The target is a DUF4224 domain-containing protein from Comamonas, and the sequence shown may be one domain of it.

Target: MTGFLTKEERRELTGYRNQSPQIAWLKSKGLPFQIDEDRLIVMRSHVQQWIEGKPLVKSKGVNFSAVK

Starting nanobody: EVQLVESGGGLVQAGGSLRLSCAASGRTSSLLIMGWFRQAPGKERTFVARILLSLGLTYYADSVKGRFTISRDNAKNTVYLQMNSLKPEDTAIYYCAADKNFITDDGYDYWGQGTQVTVSS

Predicted complex (target, then binder):
């Protein structure tokens, strides 16, 4: 599966059950996310890029995946 | 507070296979990522492979893609490096490393003592 992380995968990745601390964790790592109708969305491809050592820098908080 | 112990190194013929193990002990629950590095005589230590312990996602150096496989057994706090189709240029001391934060590809927090791998032609 190459889409979004599941709820369980977000909990495993961040170590938190609740969305608010999950978001704080993602920000601390520079991992992009989006909120769609109160749902936290994290793309699997961004986590893959992160472990490849490619920093995912915020650009004015709009599109995190724009980092080359 | 975290100790890493590598094992499984040795002498092997070119084209052969070898499996390295790295056992982590201590406060391992805080570890986020583990990986393998190697250092050939007179050379700088270079990245080989890493694995995200939570999700099992992996990343490899180009020189080992398709030949090496990193894997984990979280119940044993152990990662493995399966090395197939070995070449003489794979000869190096192989180091296990582990990190708690992995914010960037900075140095890892913890390192093992290394295990020698020698590939003869």
């Amino acid at each position: 599966m190459t889409g979004f992380l599941t709820k369980e995968e977000r909990r495993e990745l961040t170590g938190y059950r609740n969305q608010s601390p999950q978001i704080a964790w993602l920000k601390s790592k520079g991992l992009p996310f989006q909120i769609d109708e109160d749902r936290l969305i994290v793309m699997r491809s961004h986590v893959q890029q992160w472990i490849e050592g490619k920093p995912l820098v915020k650009s004015k908080g709009v599109n995190f995946s724009a980092v080359k | 507070e975290v100790q890493l112990v590598e094992s499984g190194g040795g002498l092997v013929q070119a084209g052969g296979s070898l499996r390295l193990s790295c056992a982590a002990s201590g406060r391992t629950s805080s570890l986020l990522i583990m990986g393998w590095f190697r250092q050939a005589p007179g050379k700088e230590r270079t990245f080989v492979a890493r694995i995200l312990l939570s999700l099992g996602l992996t990343y490899y150096a180009d020189s080992v893609k398709g030949r090496f496989t990193i894997s984990r057994d979280n119940a044993k706090n152990t990662v493995y490096l399966q090395m197939n189709s070995l070449k003489p240029e794979d000869t190096a001391i192989y180091y296990c490393a582990a990190d708690k934060n992995f914010i960037t590809d900075d140095g890892y927090d913890y390192w093992g003592q290394g295990t020698q791998v020698t590939v003869s032609s």

The starting site is largely helical, centered on target W50 and I51, with L13, W25 and V47 around them. Structures and outcomes alike are computed, not measured: each change is judged by how a prediction model rates the interface. Numbering is sequential along each chain, not by an antibody scheme, and mutations are always in the binder.

## Mutant 1

Problem: What does S54→R/L55→V do in CDR2?

Solution: It is predicted to bind far worse, with no reliable pose. Binder S54 only grazes target E12 and L13, while binder L55 packs against target L5, E9 and L13. Arginine may crowd the site, or valine may fall short.

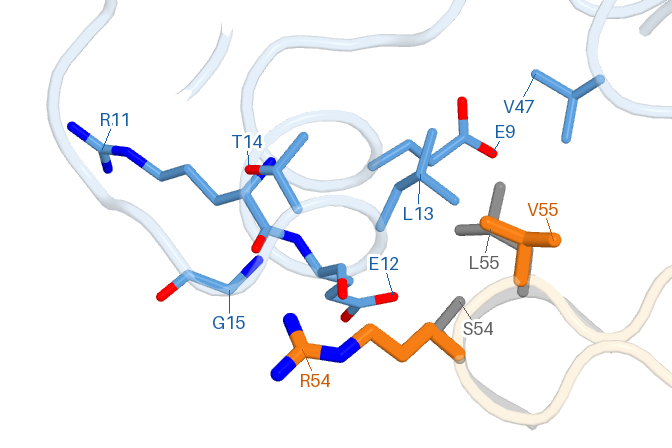
S54→R/L55→V overlaid near target E9, E12 and L13, with old side chains gray, new ones orange and target residues blue. Throughout, dashed lines are the polar contacts of just the one model drawn; the description keeps to bonds found in a majority of the models.

## Mutant 2

Problem: How does L52→T/Y59→K, also in CDR2, fare?

Solution: Predicted affinity is much lower, and the pose is uncertain. Binder L52 rests on target W50 and I51, and binder Y59 on target I51 and E52. Both replacements plausibly offer I51 less hydrophobic cover.

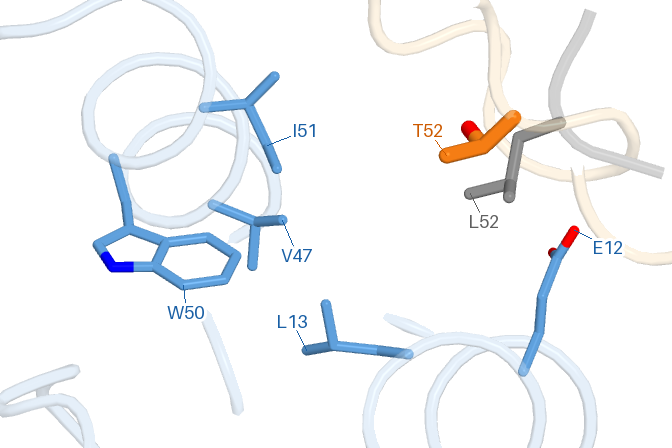
L52→T beside target W50 and I51.

## Mutant 3

Problem: What about L52→I/S54→R?

Solution: This mutant scores far below the start and yields no dependable complex. Isoleucine keeps the hydrophobic character facing target W50 and I51. Arginine, shared with mutant 1, is therefore a suspect, though never tested alone.

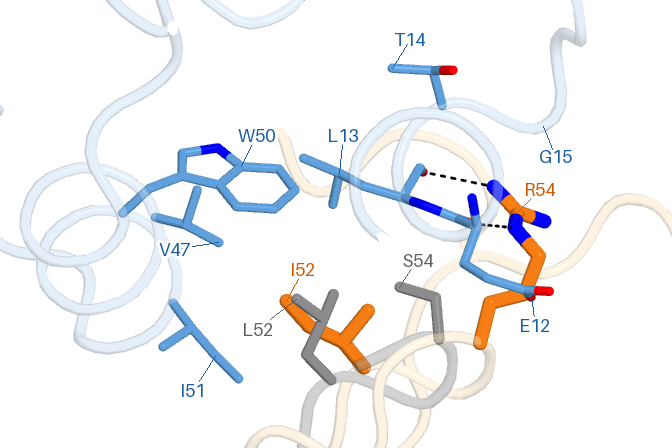
L52→I/S54→R near target E12, L13, W50 and I51.

## Mutant 4

Problem: What follows from S54→E/L55→Q?

Solution: The predicted effect is strongly negative, leaving the binder's placement unresolved. Glutamate may repel target E12, and glutamine puts a polar amide where leucine met target L5 and L13.

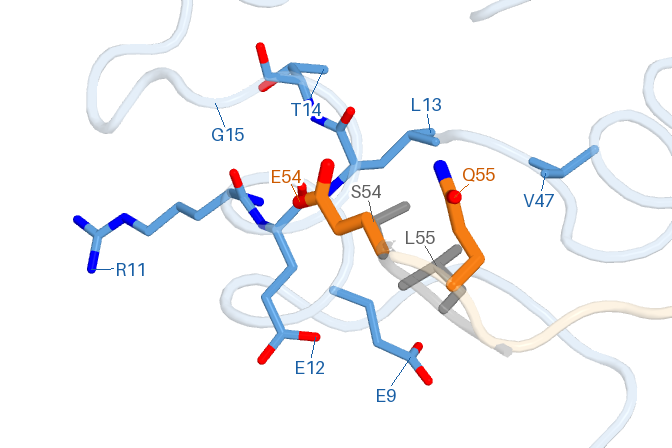
S54→E/L55→Q overlaid near target E9, E12 and L13.

## Mutant 5

Problem: How do the aromatic swaps Y59→W/F102→Y, in CDR2 and CDR3, compare?

Solution: They underperform in silico. Binder W59 still packs against target I51 and E52. Binder Y102, like the phenylalanine, lies on target W50 and I51, and now hydrogen-bonds to both backbones. These contacts do not explain the decline.

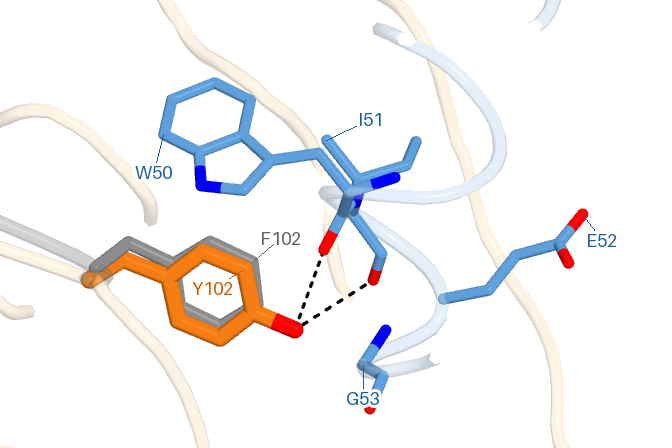
F102→Y beside target W50 and I51.

## Mutant 6

Problem: What happens with R50→W/S54→G in CDR2?

Solution: It is predicted to bind much worse, and no clear pose emerges. Binder R50 donates a hydrogen bond to the backbone of target I51, which a rigid indole may be unable to reproduce. Glycine could also loosen the loop.

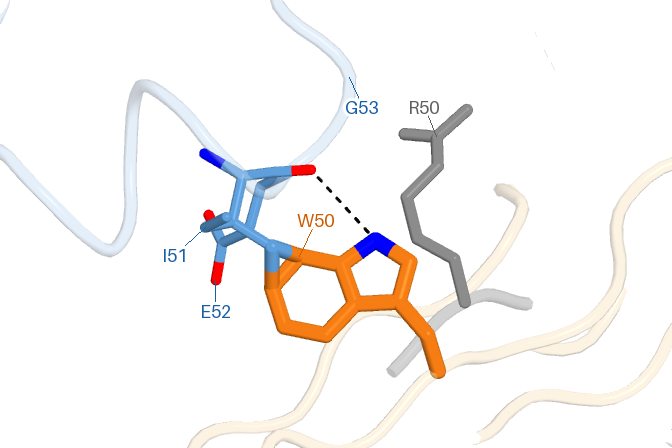
R50→W near target I51 and E52.

## Mutant 7

Problem: What is the effect of L52→V/L57→I in CDR2?

Solution: The pair scores far below the start, without a trustworthy pose. Binder L52 covers target W50 and I51, and binder L57 covers target V47. Both replacements stay hydrophobic, so reach or shape may matter.

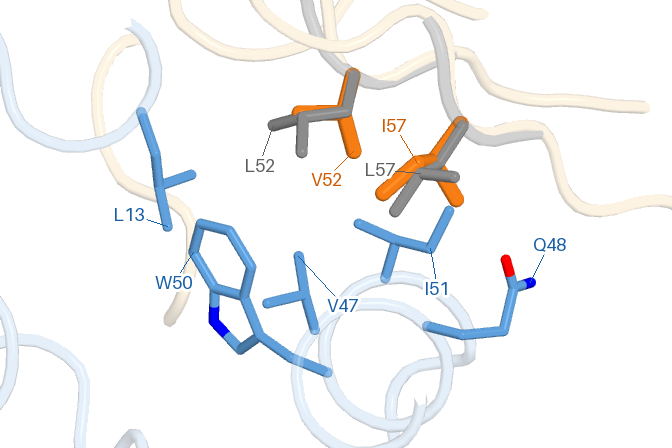
L52→V/L57→I overlaid near target V47, W50 and I51.

## Mutant 8

Problem: And I33→V/L55→I, in CDR1 and CDR2?

Solution: Predicted affinity falls sharply, and the model cannot place the binder with confidence. Valine shortens the side chain touching target I51, while isoleucine moves the branch facing target L5 and L13. Either might spoil a close fit.

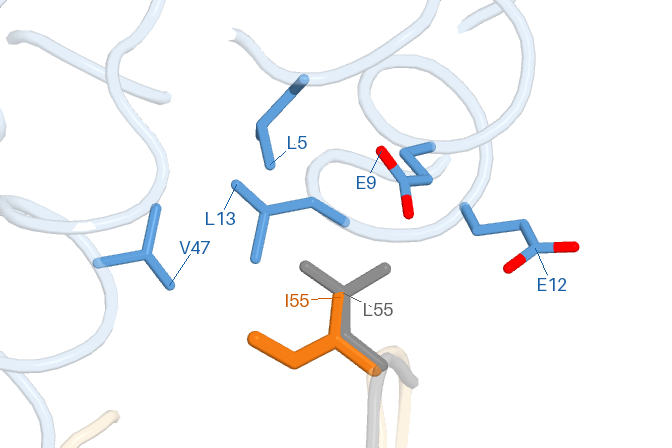
L55→I overlaid near target L5, E9 and L13.

## Mutant 9

Problem: What does S54→A/I103→S do across CDR2 and CDR3?

Solution: It outperforms the start in silico and becomes the best design so far. Binder A54 packs against target E12, which serine only brushed. Binder I103 scarcely met target S28 and K29, whereas S103 makes a backbone hydrogen bond to target K54. The pose shifts, and target L13 trades binder L55 for L52. Smaller side chains may allow closer seating, but the credit cannot be divided.

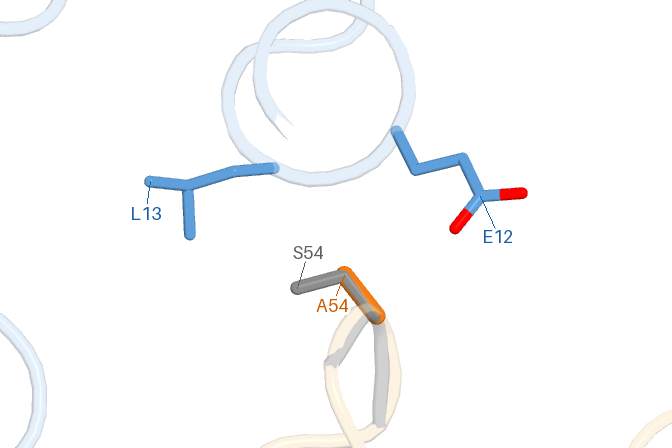
S54→A overlaid beside target E12 and L13.

## Mutant 10

Problem: With those mutations kept, how does F102→Y/S103→G fare in CDR3?

Solution: The predicted effect is negative. Binder F102 packs against target W50, I51 and K54, but tyrosine merely skims target K29. Position 103's backbone bond moves from target K54 to K29, and binder I33 leaves target I51. Both Y102 mutants decline, hinting that the hydroxyl is unhelpful.

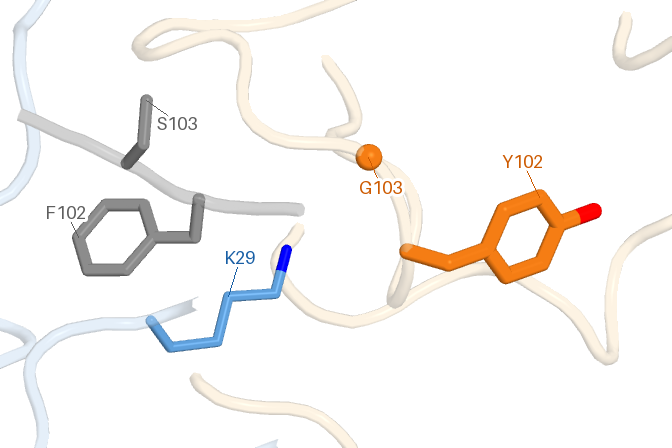
F102→Y/S103→G overlaid near target K29.

## Mutant 11

Problem: What comes of Y59→D/N101→K, in CDR2 and CDR3?

Solution: Predicted affinity is higher, and both mutations are carried forward. Binder D59 keeps tyrosine's contact with target E52, despite their like charges, and forms a salt bridge with target K68. Binder K101 retains asparagine's backbone bond to target K29, adds one to W25, and reaches the backbone of target E12.

The pose shifts: binder L32 leaves target W50, binder L52 leaves target W50 and I51, and framework F37 and R45 meet target F64 and S65. The new polar bonds and broader footprint may outweigh the lost packing.

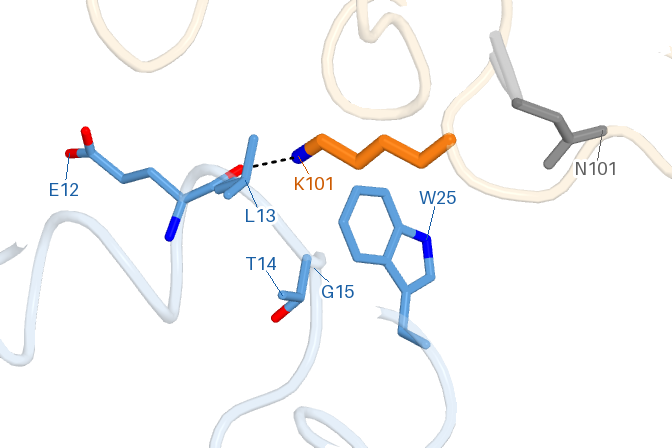
N101→K overlaid near target E12 and W25.

## Mutant 12

Problem: How does D99→S/D106→N in CDR3 affect this design?

Solution: It is predicted to bind far worse. Binder D99's salt bridge to target K54 and binder D106's packing on target P55 vanish, and neither replacement holds a lasting contact. The pose moves, and the framework loses target F64. Negative charge here probably helps secure the target's lysine-rich loop.

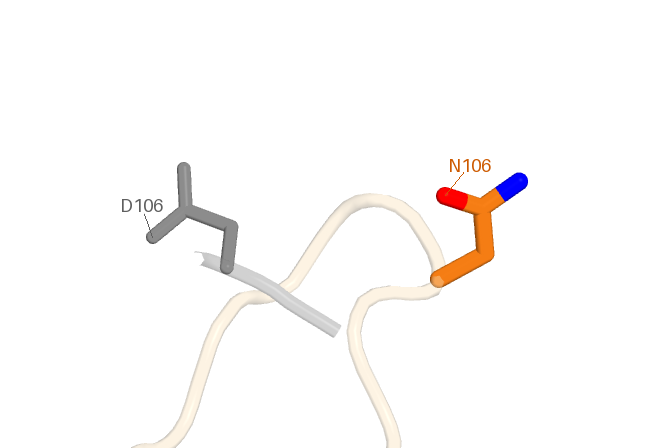
D106→N overlaid, with no target residue close enough to draw.

## Mutant 13

Problem: What about T58→K/D106→E, in CDR2 and CDR3?

Solution: Predicted affinity is essentially unchanged, and neither mutation is kept. Binder position 58 bonds to target Q48 through its backbone, which lysine preserves. Binder E106 keeps target P55 and adds a salt bridge to target K54, with no evident net benefit.

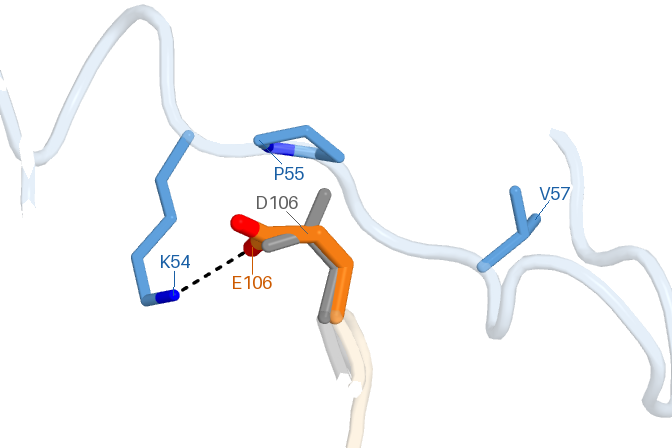
D106→E beside target K54 and P55.

## Mutant 14

Problem: What does L32→F/R50→V do in CDR1 and CDR2?

Solution: It underperforms badly in silico. Binder F32 extends leucine's contact with target W25 to K29 and W50. However, binder R50 packs against target I51 and K54 and hydrogen-bonds to both backbones, whereas valine hardly reaches I51. Framework contacts with target F64 and S65 also go. Losing arginine is the likelier cause.

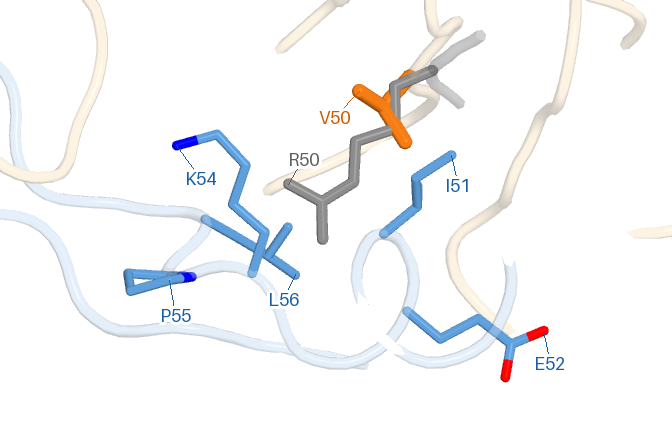
R50→V near target I51 and K54.

## Mutant 15

Problem: How does K101→G/G107→D in CDR3 compare?

Solution: It scores far below the best design so far. Binder G101 keeps the backbone bond to target K29 but loses those to E12 and W25. Binder G107 lightly touches target V57 and K58, while aspartate finds no stable partner. The pose shifts and the framework releases target F64, perhaps because lysine was an anchor.

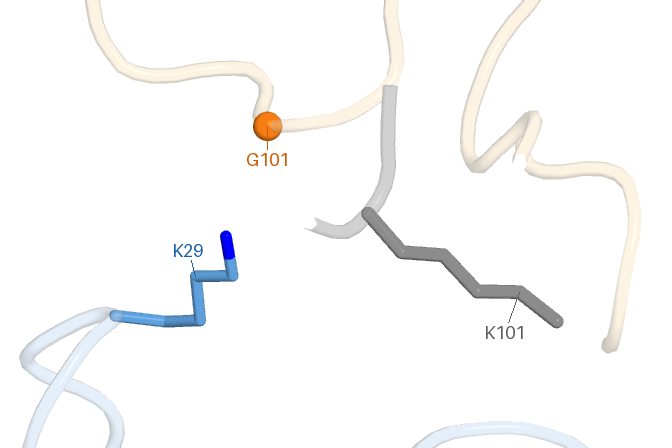
K101→G overlaid near target K29.

## Mutant 16

Problem: What follows from K101→Y/Y108→I in CDR3?

Solution: The predicted effect is negative. Binder Y101 bonds to the backbones of target E12 and L13 and packs against L13, T14 and W25, but loses lysine's backbone bond to W25. Isoleucine drops binder Y108's backbone bond to target K58. CDR2 also sheds contacts with target L13 and V47, so the ring may disturb its neighbors.

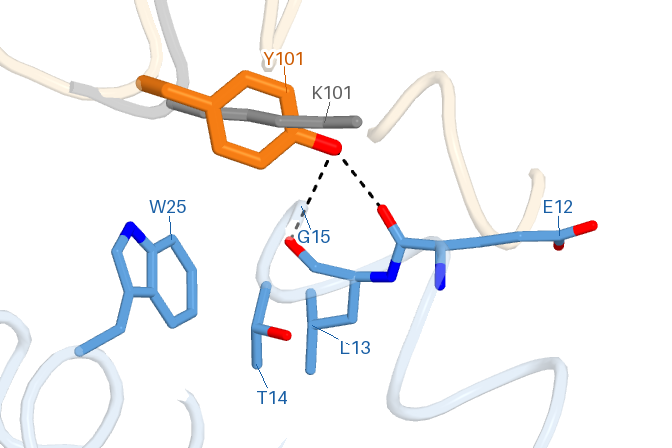
K101→Y among target E12, L13, T14 and W25.

## Mutant 17

Problem: And K101→H/G107→V in the same loop?

Solution: Predicted affinity is lower. Binder H101 bonds to the backbones of target E12 and L13, keeps the W25 bond and loses the K29 one. Binder V107 packs against target K58, which glycine only grazed, but the framework lets go of target F64 and S65. Local gains seem to cost contacts elsewhere.

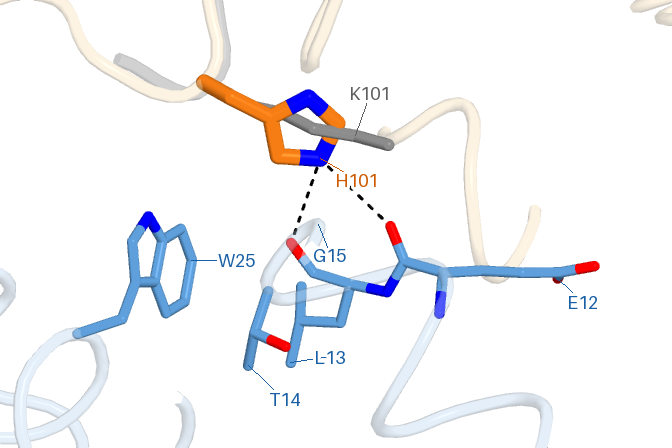
K101→H near target E12, L13 and W25.

## Mutant 18

Problem: What does L52→I/Y108→F do across CDR2 and CDR3?

Solution: It is predicted to bind better and becomes the best design so far. Binder position 52 moves from target L13 back onto W50 and I51, while binder L55 regains target L13. Binder F108 gives up tyrosine's backbone bond to target K58, yet binder D105 now touches that lysine. Restored hydrophobic packing may explain the gain. L52→I also appeared in mutant 3, so its setting seems to matter.

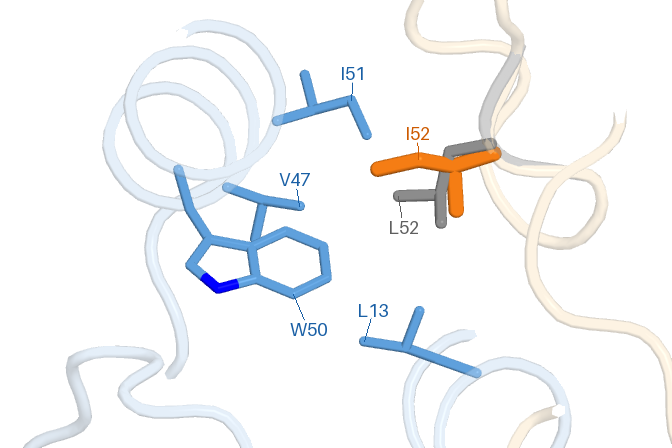
L52→I beside target W50 and I51.

## Mutant 19

Problem: How does L55→W/S103→G, in CDR2 and CDR3, fare?

Solution: It scores far below the best design so far, with no credible pose. Binder L55 fits among target L5, E9, L13 and V47, where tryptophan may be too large. Glycine could loosen the backbone through which binder S103 now bonds to target K29.

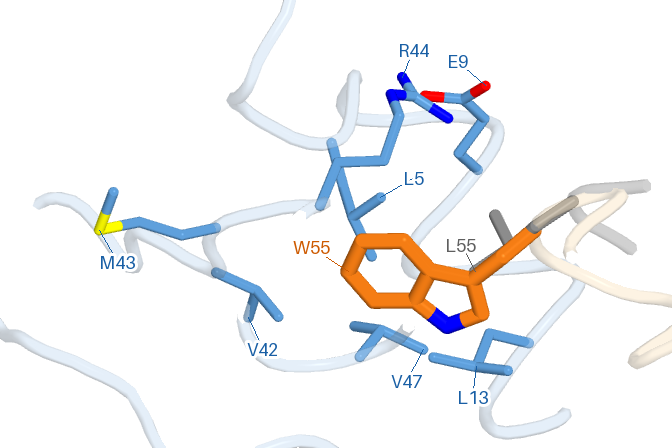
L55→W overlaid near target L5, E9, L13 and V47.

## What the target wants

The overall best is mutant 18, carrying L52→I/S54→A/Y59→D/N101→K/I103→S/Y108→F. It is predicted to bind far better than the start, with a confidently modelled interface.

Final design: EVQLVESGGGLVQAGGSLRLSCAASGRTSSLLIMGWFRQAPGKERTFVARIILALGLTDYADSVKGRFTISRDNAKNTVYLQMNSLKPEDTAIYYCAADKKFSTDDGFDYWGQGTQVTVSS

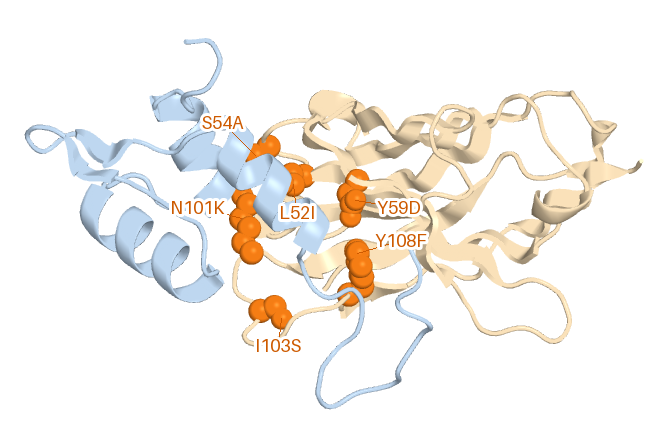
The final complex, with the target pale blue, the binder pale orange and changed side chains as orange spheres.

Because mutations come in pairs, single-position preferences are inferences. On the helices, the predictions favor closely fitted hydrophobic binder residues: I33 and I52 at target I51, L55 at target L5 and L13, L57 at target V47, and L32 and F102 at target W25. Small binder residues suit positions 54 and 103.

They also favor binder R50 and K101, whose long side chains donate hydrogen bonds to the target's backbone. Acidic residues complement the target's lysines: binder D99 and D106 pair with K54, D109 with K58, and D59 with K68. Framework R45 and W111 cover target F64.

The predictions argue against charged residues at binder 54, replacing binder R50, L55 or K101, tyrosine at 102, glycine at 103, and neutralizing D99 and D106 together. They give little reward to added local contacts that leave the wider interface diminished.